Interviewer: The target is a GntR family transcriptional regulator from Alphaproteobacteria, possibly a single domain of it.

Target sequence: MPSPTLSLHDIADFPVVRFRSVAADSGYGPAWCAEMDALIEGGARFVLIYPKAERDETHEDRKVRGAWLKQNKDRLAKVCLGLIVVESDAARRAELEAMLPNLVRAFGTPQVATGSMDEAQVLARRLLAGEALDVV

Starting minibinder: SLESMTEEELLDYFDELTVKILKYGSILSEAARNPDSGMSEEERRRLERELRRAWREIQRVLEQIERLERNQ

The predicted pose of the binder on its target:
């Protein structure tokens, strides 16, 4: 099992993996990529939950993460059951939901948005129990 | 031209468009909910035009990315 030593991803409740948005300081992209490699190398299936970001991600960090996602699409697909994004604002969540099919086309990871962390955790447990994401 | 861009450049442009779409969509949604927003009809139309252009362009970018992947 992965150890609880990752700085950006909280794995204490593995296989539910939660992103620590508060730890994502500017320039975090390379560390994020290294942690994703470690999660994949662990070989166990998992679900990612990404809560609403407390600050805007820099362009450079988005670019670094996007490149990693493109390069590692197949590796990630073998172990990641999906990415659950938490966006509590209904209007912003609706706009994100409209964009999600394009993000999945670009990067391959199944994605869905929810309105709360509680809903995200329920959905994560359902995915781990074998239910499919209702997304593109 | 999109055809001259590398995959890295296309992904960077895709990201820029995604950020614009989400930002402008949020601004327009907030203005629609808030009668005191102060947004003029001219500004609303400008943002709507920019949003439509960004939505069209993101589809072109995705198509080009997919074309490059097929040619690998």
């Amino acid at each position: 099992m992965p150890s609880p030593t990752l700085s950006l991803h909280d794995i204490a409740d593995f296989p539910v993996v939660r992103f620590r948005s508060v730890a994502a300081d500017s320039g975090y992209g390379p560390a994020w990529c290294a942690e994703m490699d470690a999660l994949i190398e662990g070989g166990a299936r998992f679900v990612l939950i990404y809560p609403k970001a407390e600050r805007d991600e820099t362009h450079e960090d988005r670019k670094v993460r996007g490149a990693w996602l493109k390069q590692n699409k197949d590796r990630l697909a073998k172990v990641c059951l999906g990415l659950i994004v938490v966006e509590s604002d209904a209007a912003r969540r609706a706009e994100l939901e409209a964009m999600l099919p394009n993000l999945v086309r670009a990067f391959g990871t199944p994605q869905v948005a929810t309105g709360s962390m509680d809903e995200a955790q329920v959905l994560a447990r359902r995915l781990l129990a074998g239910e499919a994401l209702d997304v593109v | 031209s999109l055809e001259s861009m590398t995959e890295e450049e296309l992904l960077d442009y895709f990201d820029e468009l995604t950020v614009k779409i989400l930002k402008y969509g949020s601004i327009l949604s907030e203005a629609a909910r808030n009668p005191d927003s102060g947004m003029s009809e001219e500004e609303r139309r400008r943002l709507e035009r920019e949003l439509r252009r960004a939505w069209r362009e993101i589809q072109r970018v995705l198509e080009q990315i997919e074309r490059l992947e097929r040619n690998q």

Designer: All structures and binding effects here are model predictions, not experimental findings.

Interviewer: The first trial is E8Q/L22A/E69G. What happens?

Designer: The binder is far less likely to bind, by the model, and gets no reliable placement. Its Leu22 originally rests against target Glu95, its Glu69 forms a salt bridge with target Lys70, and its Glu8 grazes target Lys63. Losing bulk and charge could both hurt, but their effects can't be separated.

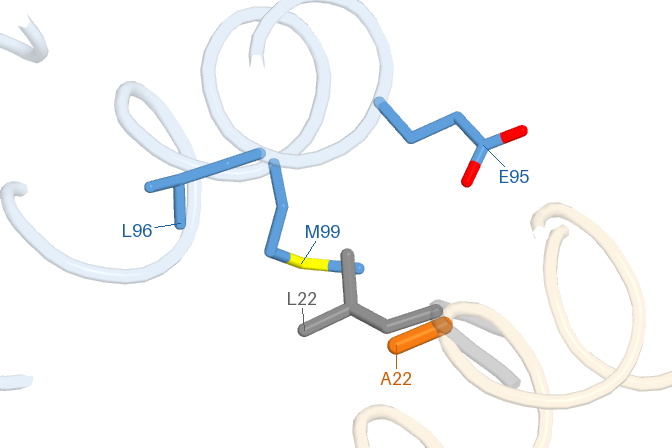
L22A near target Glu95, Leu96 and Met99, with the old side chain gray, the new one orange and target residues blue. Each close-up shows one of several predicted models, with close polar atoms joined by dashes; the text counts only contacts that most of the models share.

Interviewer: What about F14L alone?

Designer: That is expected to be a much weaker binder, with no dependable pose. Phe14, on the binder's first helix, packs against target Asn102, Leu103, Ala106 and Phe107. Leucine is also hydrophobic, but probably too small to replace the ring.

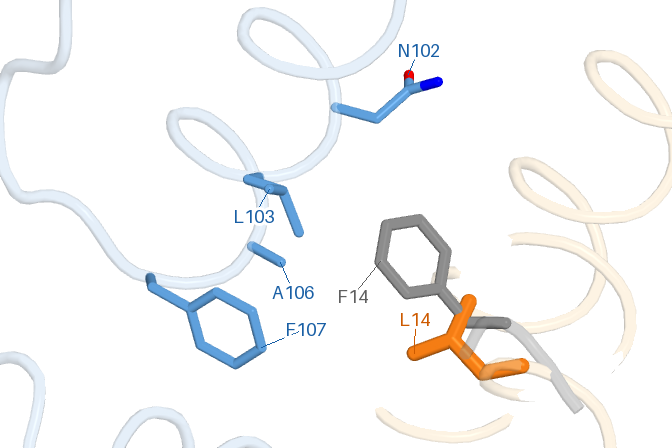
F14L beside target Asn102, Leu103, Ala106 and Phe107.

Interviewer: And L62S/E66D, on the second helix?

Designer: Binding becomes far less likely, by the model, and the pose is uncertain. Binder Leu62 lies against target Asn102, Arg105 and Ala106, while binder Glu66 pairs with that arginine. Serine offers little packing surface, and aspartate keeps the charge with less reach. Either could matter.

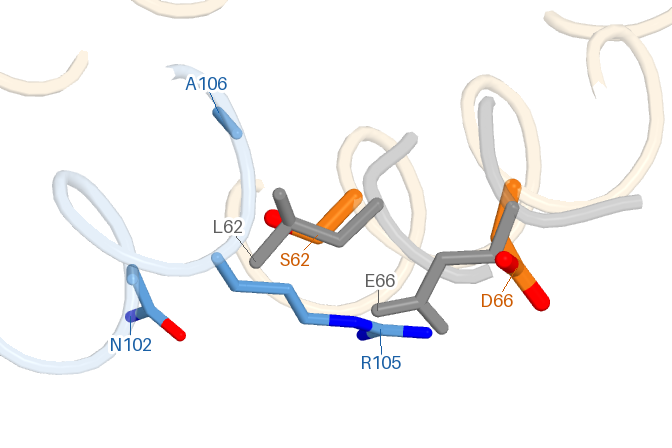
L62S/E66D near target Asn102, Arg105 and Ala106.

Interviewer: How does F14W/E69A fare?

Designer: It is expected to bind much more weakly, and no convincing complex emerges. Tryptophan may crowd the patch that binder Phe14 occupies, while alanine cannot form the salt bridge to target Lys70. The pairing leaves tryptophan's own effect unknown.

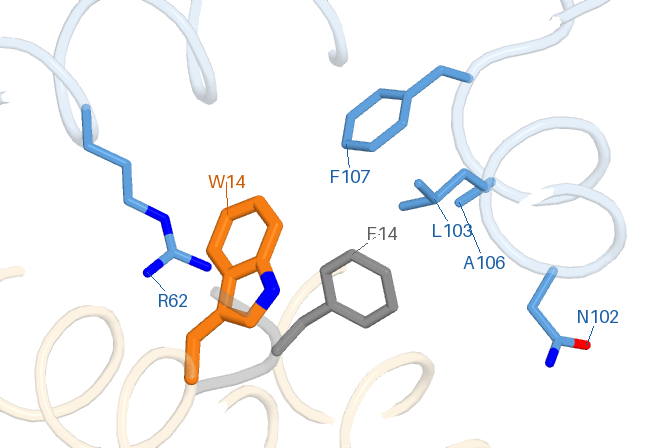
F14W among target Arg62, Asn102, Leu103, Ala106 and Phe107.

Interviewer: Next comes S4D/S29R/I58H.

Designer: This one is far more likely to bind, by the model, and becomes the working design. Binder Ser29 only brushes the target, whereas Arg29 packs against target Ala91 and Arg92 and forms a salt bridge with Glu95, despite the like charge on Arg92. Binder His58 keeps isoleucine's contact with target Met99 and adds packing and a hydrogen bond to Asn102. Binder position 4, in a loop, makes no lasting contact either way. The new polar contacts plausibly help, though no mutation is isolated.

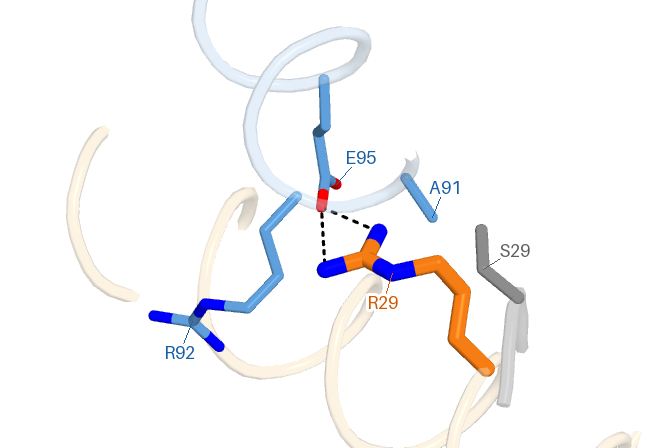
S29R with target Ala91, Arg92 and Glu95.

Interviewer: What does E30K do on top of that?

Designer: It gives what is expected to be a stronger binder, and is carried forward. Binder Glu30 has no stable partner, but lysine forms a salt bridge with Asp89 in a target loop and packs against Ala91. That apparently outweighs sitting near positive target Arg92. Elsewhere, binder Glu69 stops packing against target Lys70 but keeps the salt bridge.

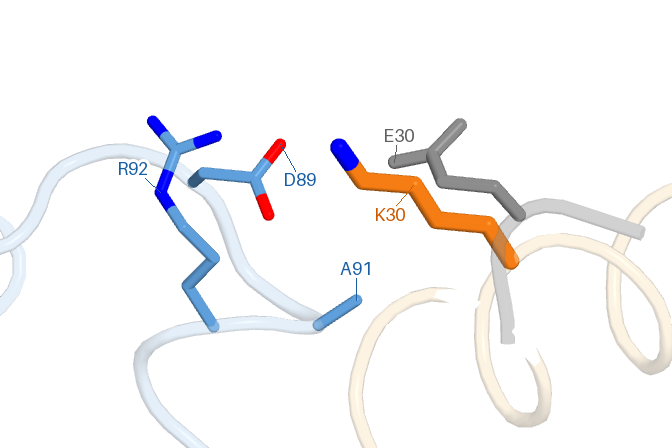
E30K near target Asp89, Ala91 and Arg92.

Interviewer: Then V19I/S26T/R29A?

Designer: By the model, it is much less likely to bind than the working design, and its placement is unreliable. Alanine cannot reproduce binder Arg29's salt bridge with target Glu95, and has little bulk to lay against Ala91 and Ala94. That is a reasonable suspect, but the other mutations also add bulk where binder Val19 skims target Arg62 and binder Ser26 meets target Ala91 and Arg92.

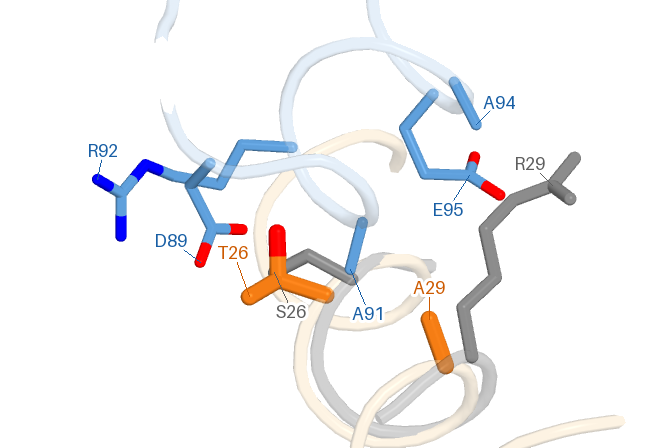
R29A and S26T near target Asp89, Ala91, Arg92, Ala94 and Glu95.

Interviewer: Where does E7Q/R33Y land?

Designer: It is expected to be a weaker binder. Binder position 7 just grazes target Lys70 before and after, and position 33 goes from brushing target Ala90 and Ala91 to brushing only Ala91. Those light contacts explain little. The cost may be indirect: binder Leu22 loses its packing on target Glu95 and Met99, binder Ser26 leaves target Arg92, and binder Arg29 moves against that like charge.

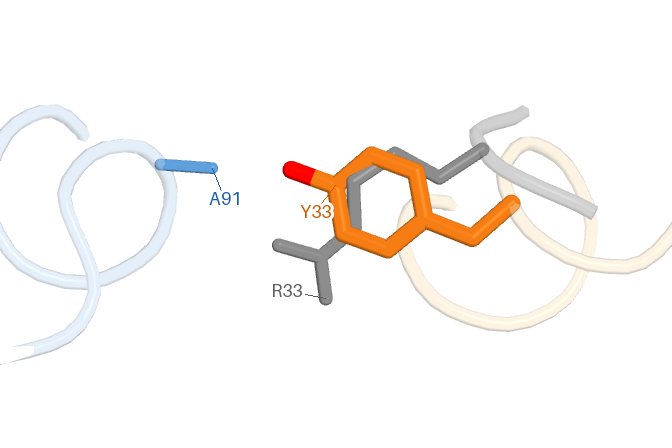
R33Y beside target Ala91.

Interviewer: What is the prediction for R29H/R33E/Q59F?

Designer: Much less likely to bind, by the model, with no trustworthy pose. Histidine is shorter than binder Arg29 and mostly neutral, so it probably pairs poorly with target Glu95. Binder Glu33 adds negative charge near an already acidic stretch of the target, and binder Phe59 puts a large ring where glutamine lightly touches target Asn102 and Arg105. Any of these could contribute.

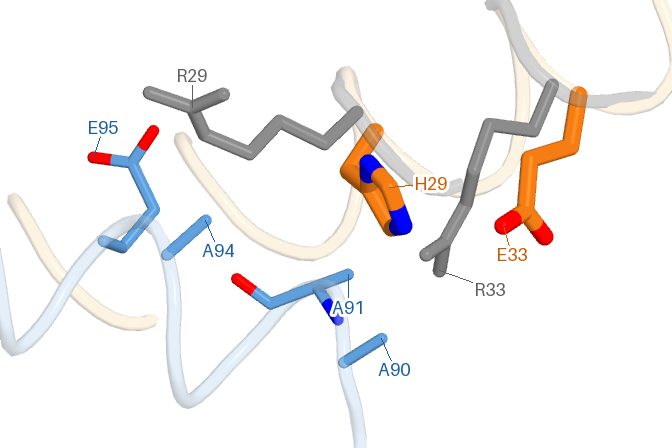
R29H and R33E near target Ala90, Ala91, Ala94 and Glu95.

Interviewer: And the single mutation E66P?

Designer: A far weaker binder is expected. Binder Glu66's salt bridge with target Arg105 disappears, and proline makes no sustained contact. Distant contacts go too, including binder Lys30's bridge to target Asp89. Proline lacks the backbone hydrogen a helix needs, so distortion may add to the lost charge.

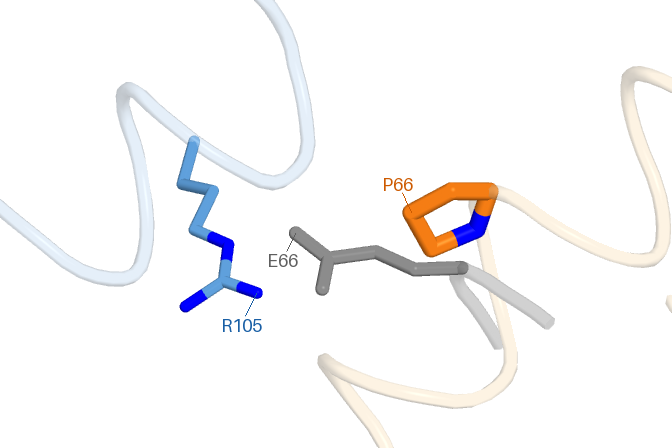
E66P beside target Arg105.

Interviewer: How about E69I?

Designer: The model makes it far less likely to bind. In the working design, binder Glu69 forms salt bridges with target Lys70 and Lys73, whereas isoleucine merely packs against Lys70. Binder Leu11 also loses target Phe107, and binder Leu22 loses target Met99. Hydrophobic contact seems a poor substitute for an acid facing these lysines.

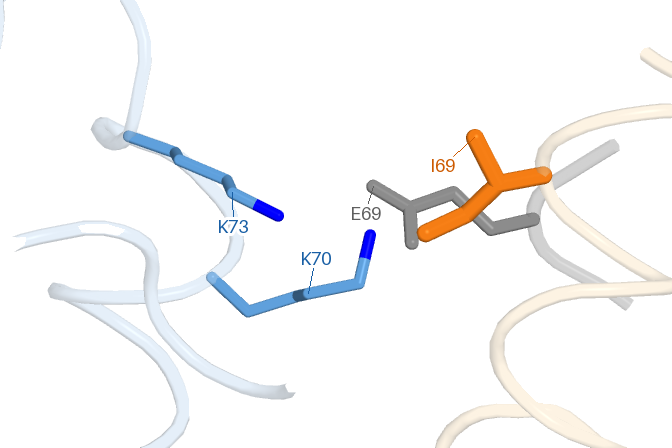
E69I facing target Lys70 and Lys73.

Interviewer: What comes of E8V/L11I/R29L?

Designer: It is expected to be a much weaker binder, and the model can't place it with confidence. The mutations remove the charges behind two salt bridges, binder Glu8 to target Lys63 and binder Arg29 to target Glu95. Isoleucine also branches differently from binder Leu11, which fits against target Lys70 and Phe107. Their shares of the loss are unknown.

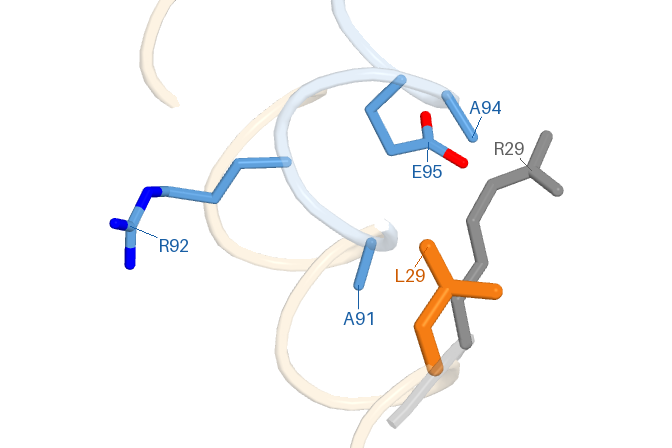
R29L near target Ala91, Arg92, Ala94 and Glu95.

Interviewer: And L11R/D12H/L62Y?

Designer: Again binding is far less likely, by the model, without a credible pose. Binder Arg11 would bring positive charge beside target Lys70, and binder His12 may not keep aspartate's hydrogen bond to target His59. Tyrosine may be too bulky where binder Leu62 meets target Asn102, Arg105 and Ala106. All three explanations remain inferences.

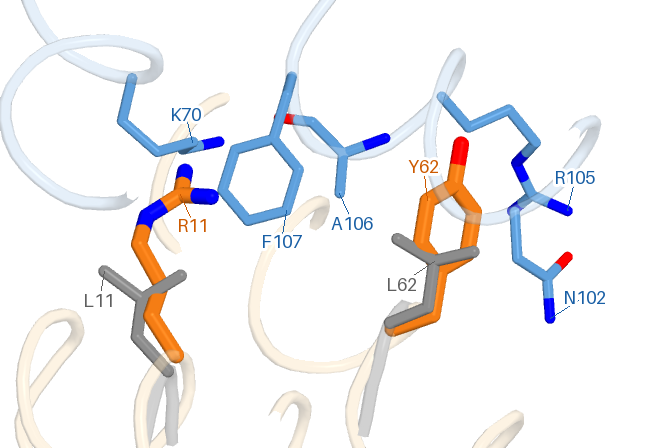
L62Y and L11R near target Lys70, Asn102, Arg105, Ala106 and Phe107.

Interviewer: How does D12N/F14N/E69D compare?

Designer: It should be a far weaker binder, according to the model, and its pose is unresolved. Small, polar asparagine is an unlikely replacement for binder Phe14 against target Ala106 and Phe107, consistent with the leucine result. Binder Asn12 also loses its charge beside target His59, and binder Asp69 may fall short of the target's lysines.

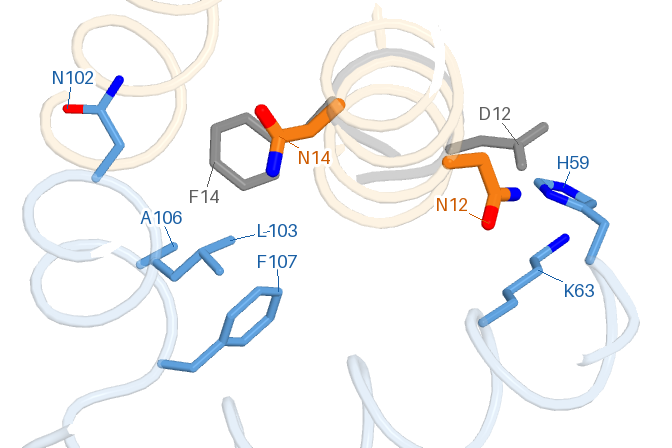
F14N and D12N near target His59, Lys63, Asn102, Leu103, Ala106 and Phe107.

Interviewer: What about S26T/R29Q?

Designer: It is about as likely to bind, by the model, so the working design stays. Binder Gln29 still packs against target Ala91 and replaces the salt bridge to Glu95 with a hydrogen bond. Binder Thr26 keeps target Arg92 but loses Ala91. Elsewhere, binder Leu22 leaves target Met99, and binder Lys30 no longer sits close to target Arg92. At least alongside threonine, a long neutral hydrogen-bond donor seems able to stand in for arginine.

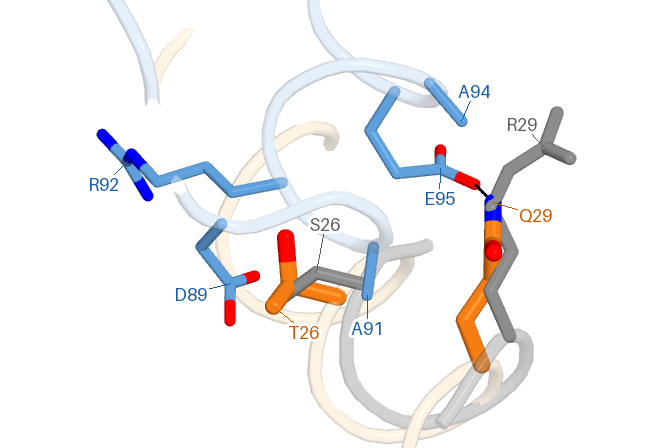
R29Q and S26T near target Asp89, Ala91, Arg92, Ala94 and Glu95.

Interviewer: And S26T/Q59N?

Designer: This is expected to be a stronger binder, and it becomes the working design. Binder Thr26 packs against target Ala91 and Arg92, as serine does. Binder Gln59 has only a glancing contact with target Asn102 and Arg105 by this stage, whereas the shorter asparagine hydrogen-bonds to Asn102. That bond may explain the gain, though threonine's extra methyl group could contribute.

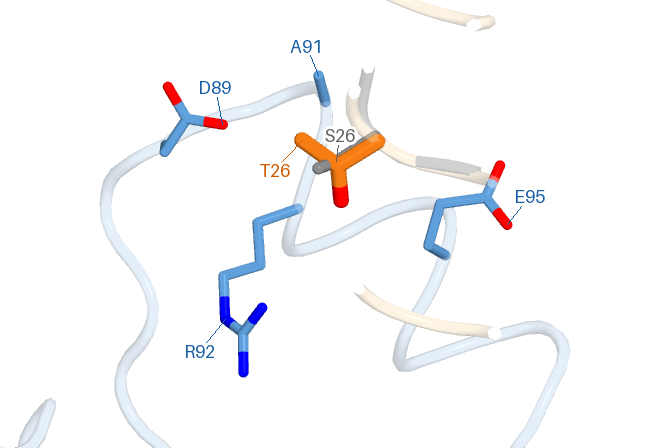
S26T near target Asp89, Ala91, Arg92 and Glu95.

Interviewer: What happens with R29D/H58L?

Designer: It is much less likely to bind, by the model. Binder Asp29 still touches target Ala91, but faces Glu95 with a like charge instead of a salt bridge. Binder Leu58 packs against target Met99 and Asn102 without histidine's hydrogen bond, and binder Phe14 loses contact with Asn102. Repulsion and the missing bond may both count.

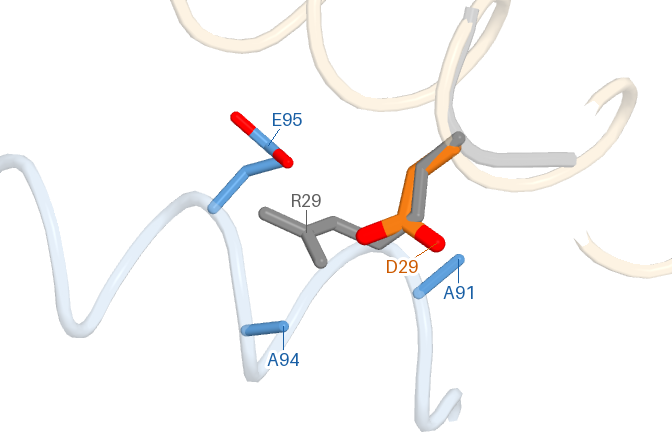
R29D beside target Ala91, Ala94 and Glu95.

Interviewer: Which design is best overall?

Designer: The one carrying S4D/S26T/S29R/E30K/I58H/Q59N. It is expected to be a far stronger binder than the start, and its interface is predicted with confidence.

Final sequence: SLEDMTEEELLDYFDELTVKILKYGTILRKAARNPDSGMSEEERRRLERELRRAWREHNRVLEQIERLERNQ

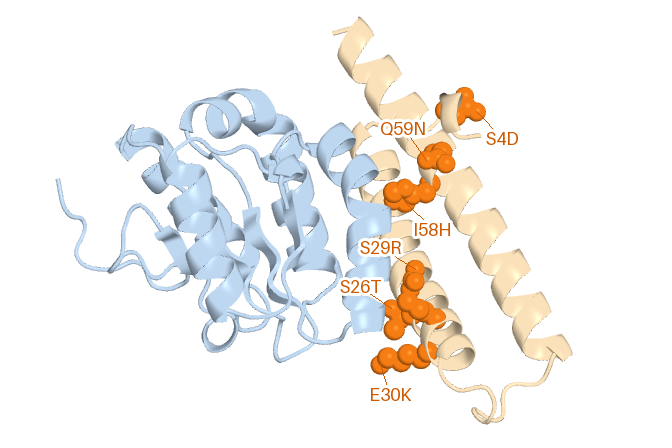
The final complex, with the target pale blue, the binder pale orange and side chains that differ from the start as orange spheres.

Interviewer: So what does this target want from a binder?

Designer: The predictions favor a hydrophobic center bordered by matched charges. Binder Phe14 covers target Leu103, Ala106 and Phe107, with Leu11 and Leu62 nearby. Binder Thr18, Ile21 and Trp55 pack on target Met99, though none is varied, and Leu22 meets target Glu95 and Leu96.

Acids suit binder positions 7, 8, 15, 66 and 69, facing the target's lysines and arginines, and position 12, facing its His59. Toward target Asp89 and Glu95, the model favors lysine at binder position 30 and a long donor, arginine or glutamine, at 29, with threonine fitting at 26. Binder His58 and Asn59 supply hydrogen bonds to target Asn102.

The clearest things to avoid, each shown by a single mutation, are shrinking binder Phe14 to leucine, putting proline at 66 and trading the acid at 69 for a hydrophobic residue. Combined mutations also argue, less directly, against an acidic or nonpolar residue at 29 and a much smaller or larger one at 62.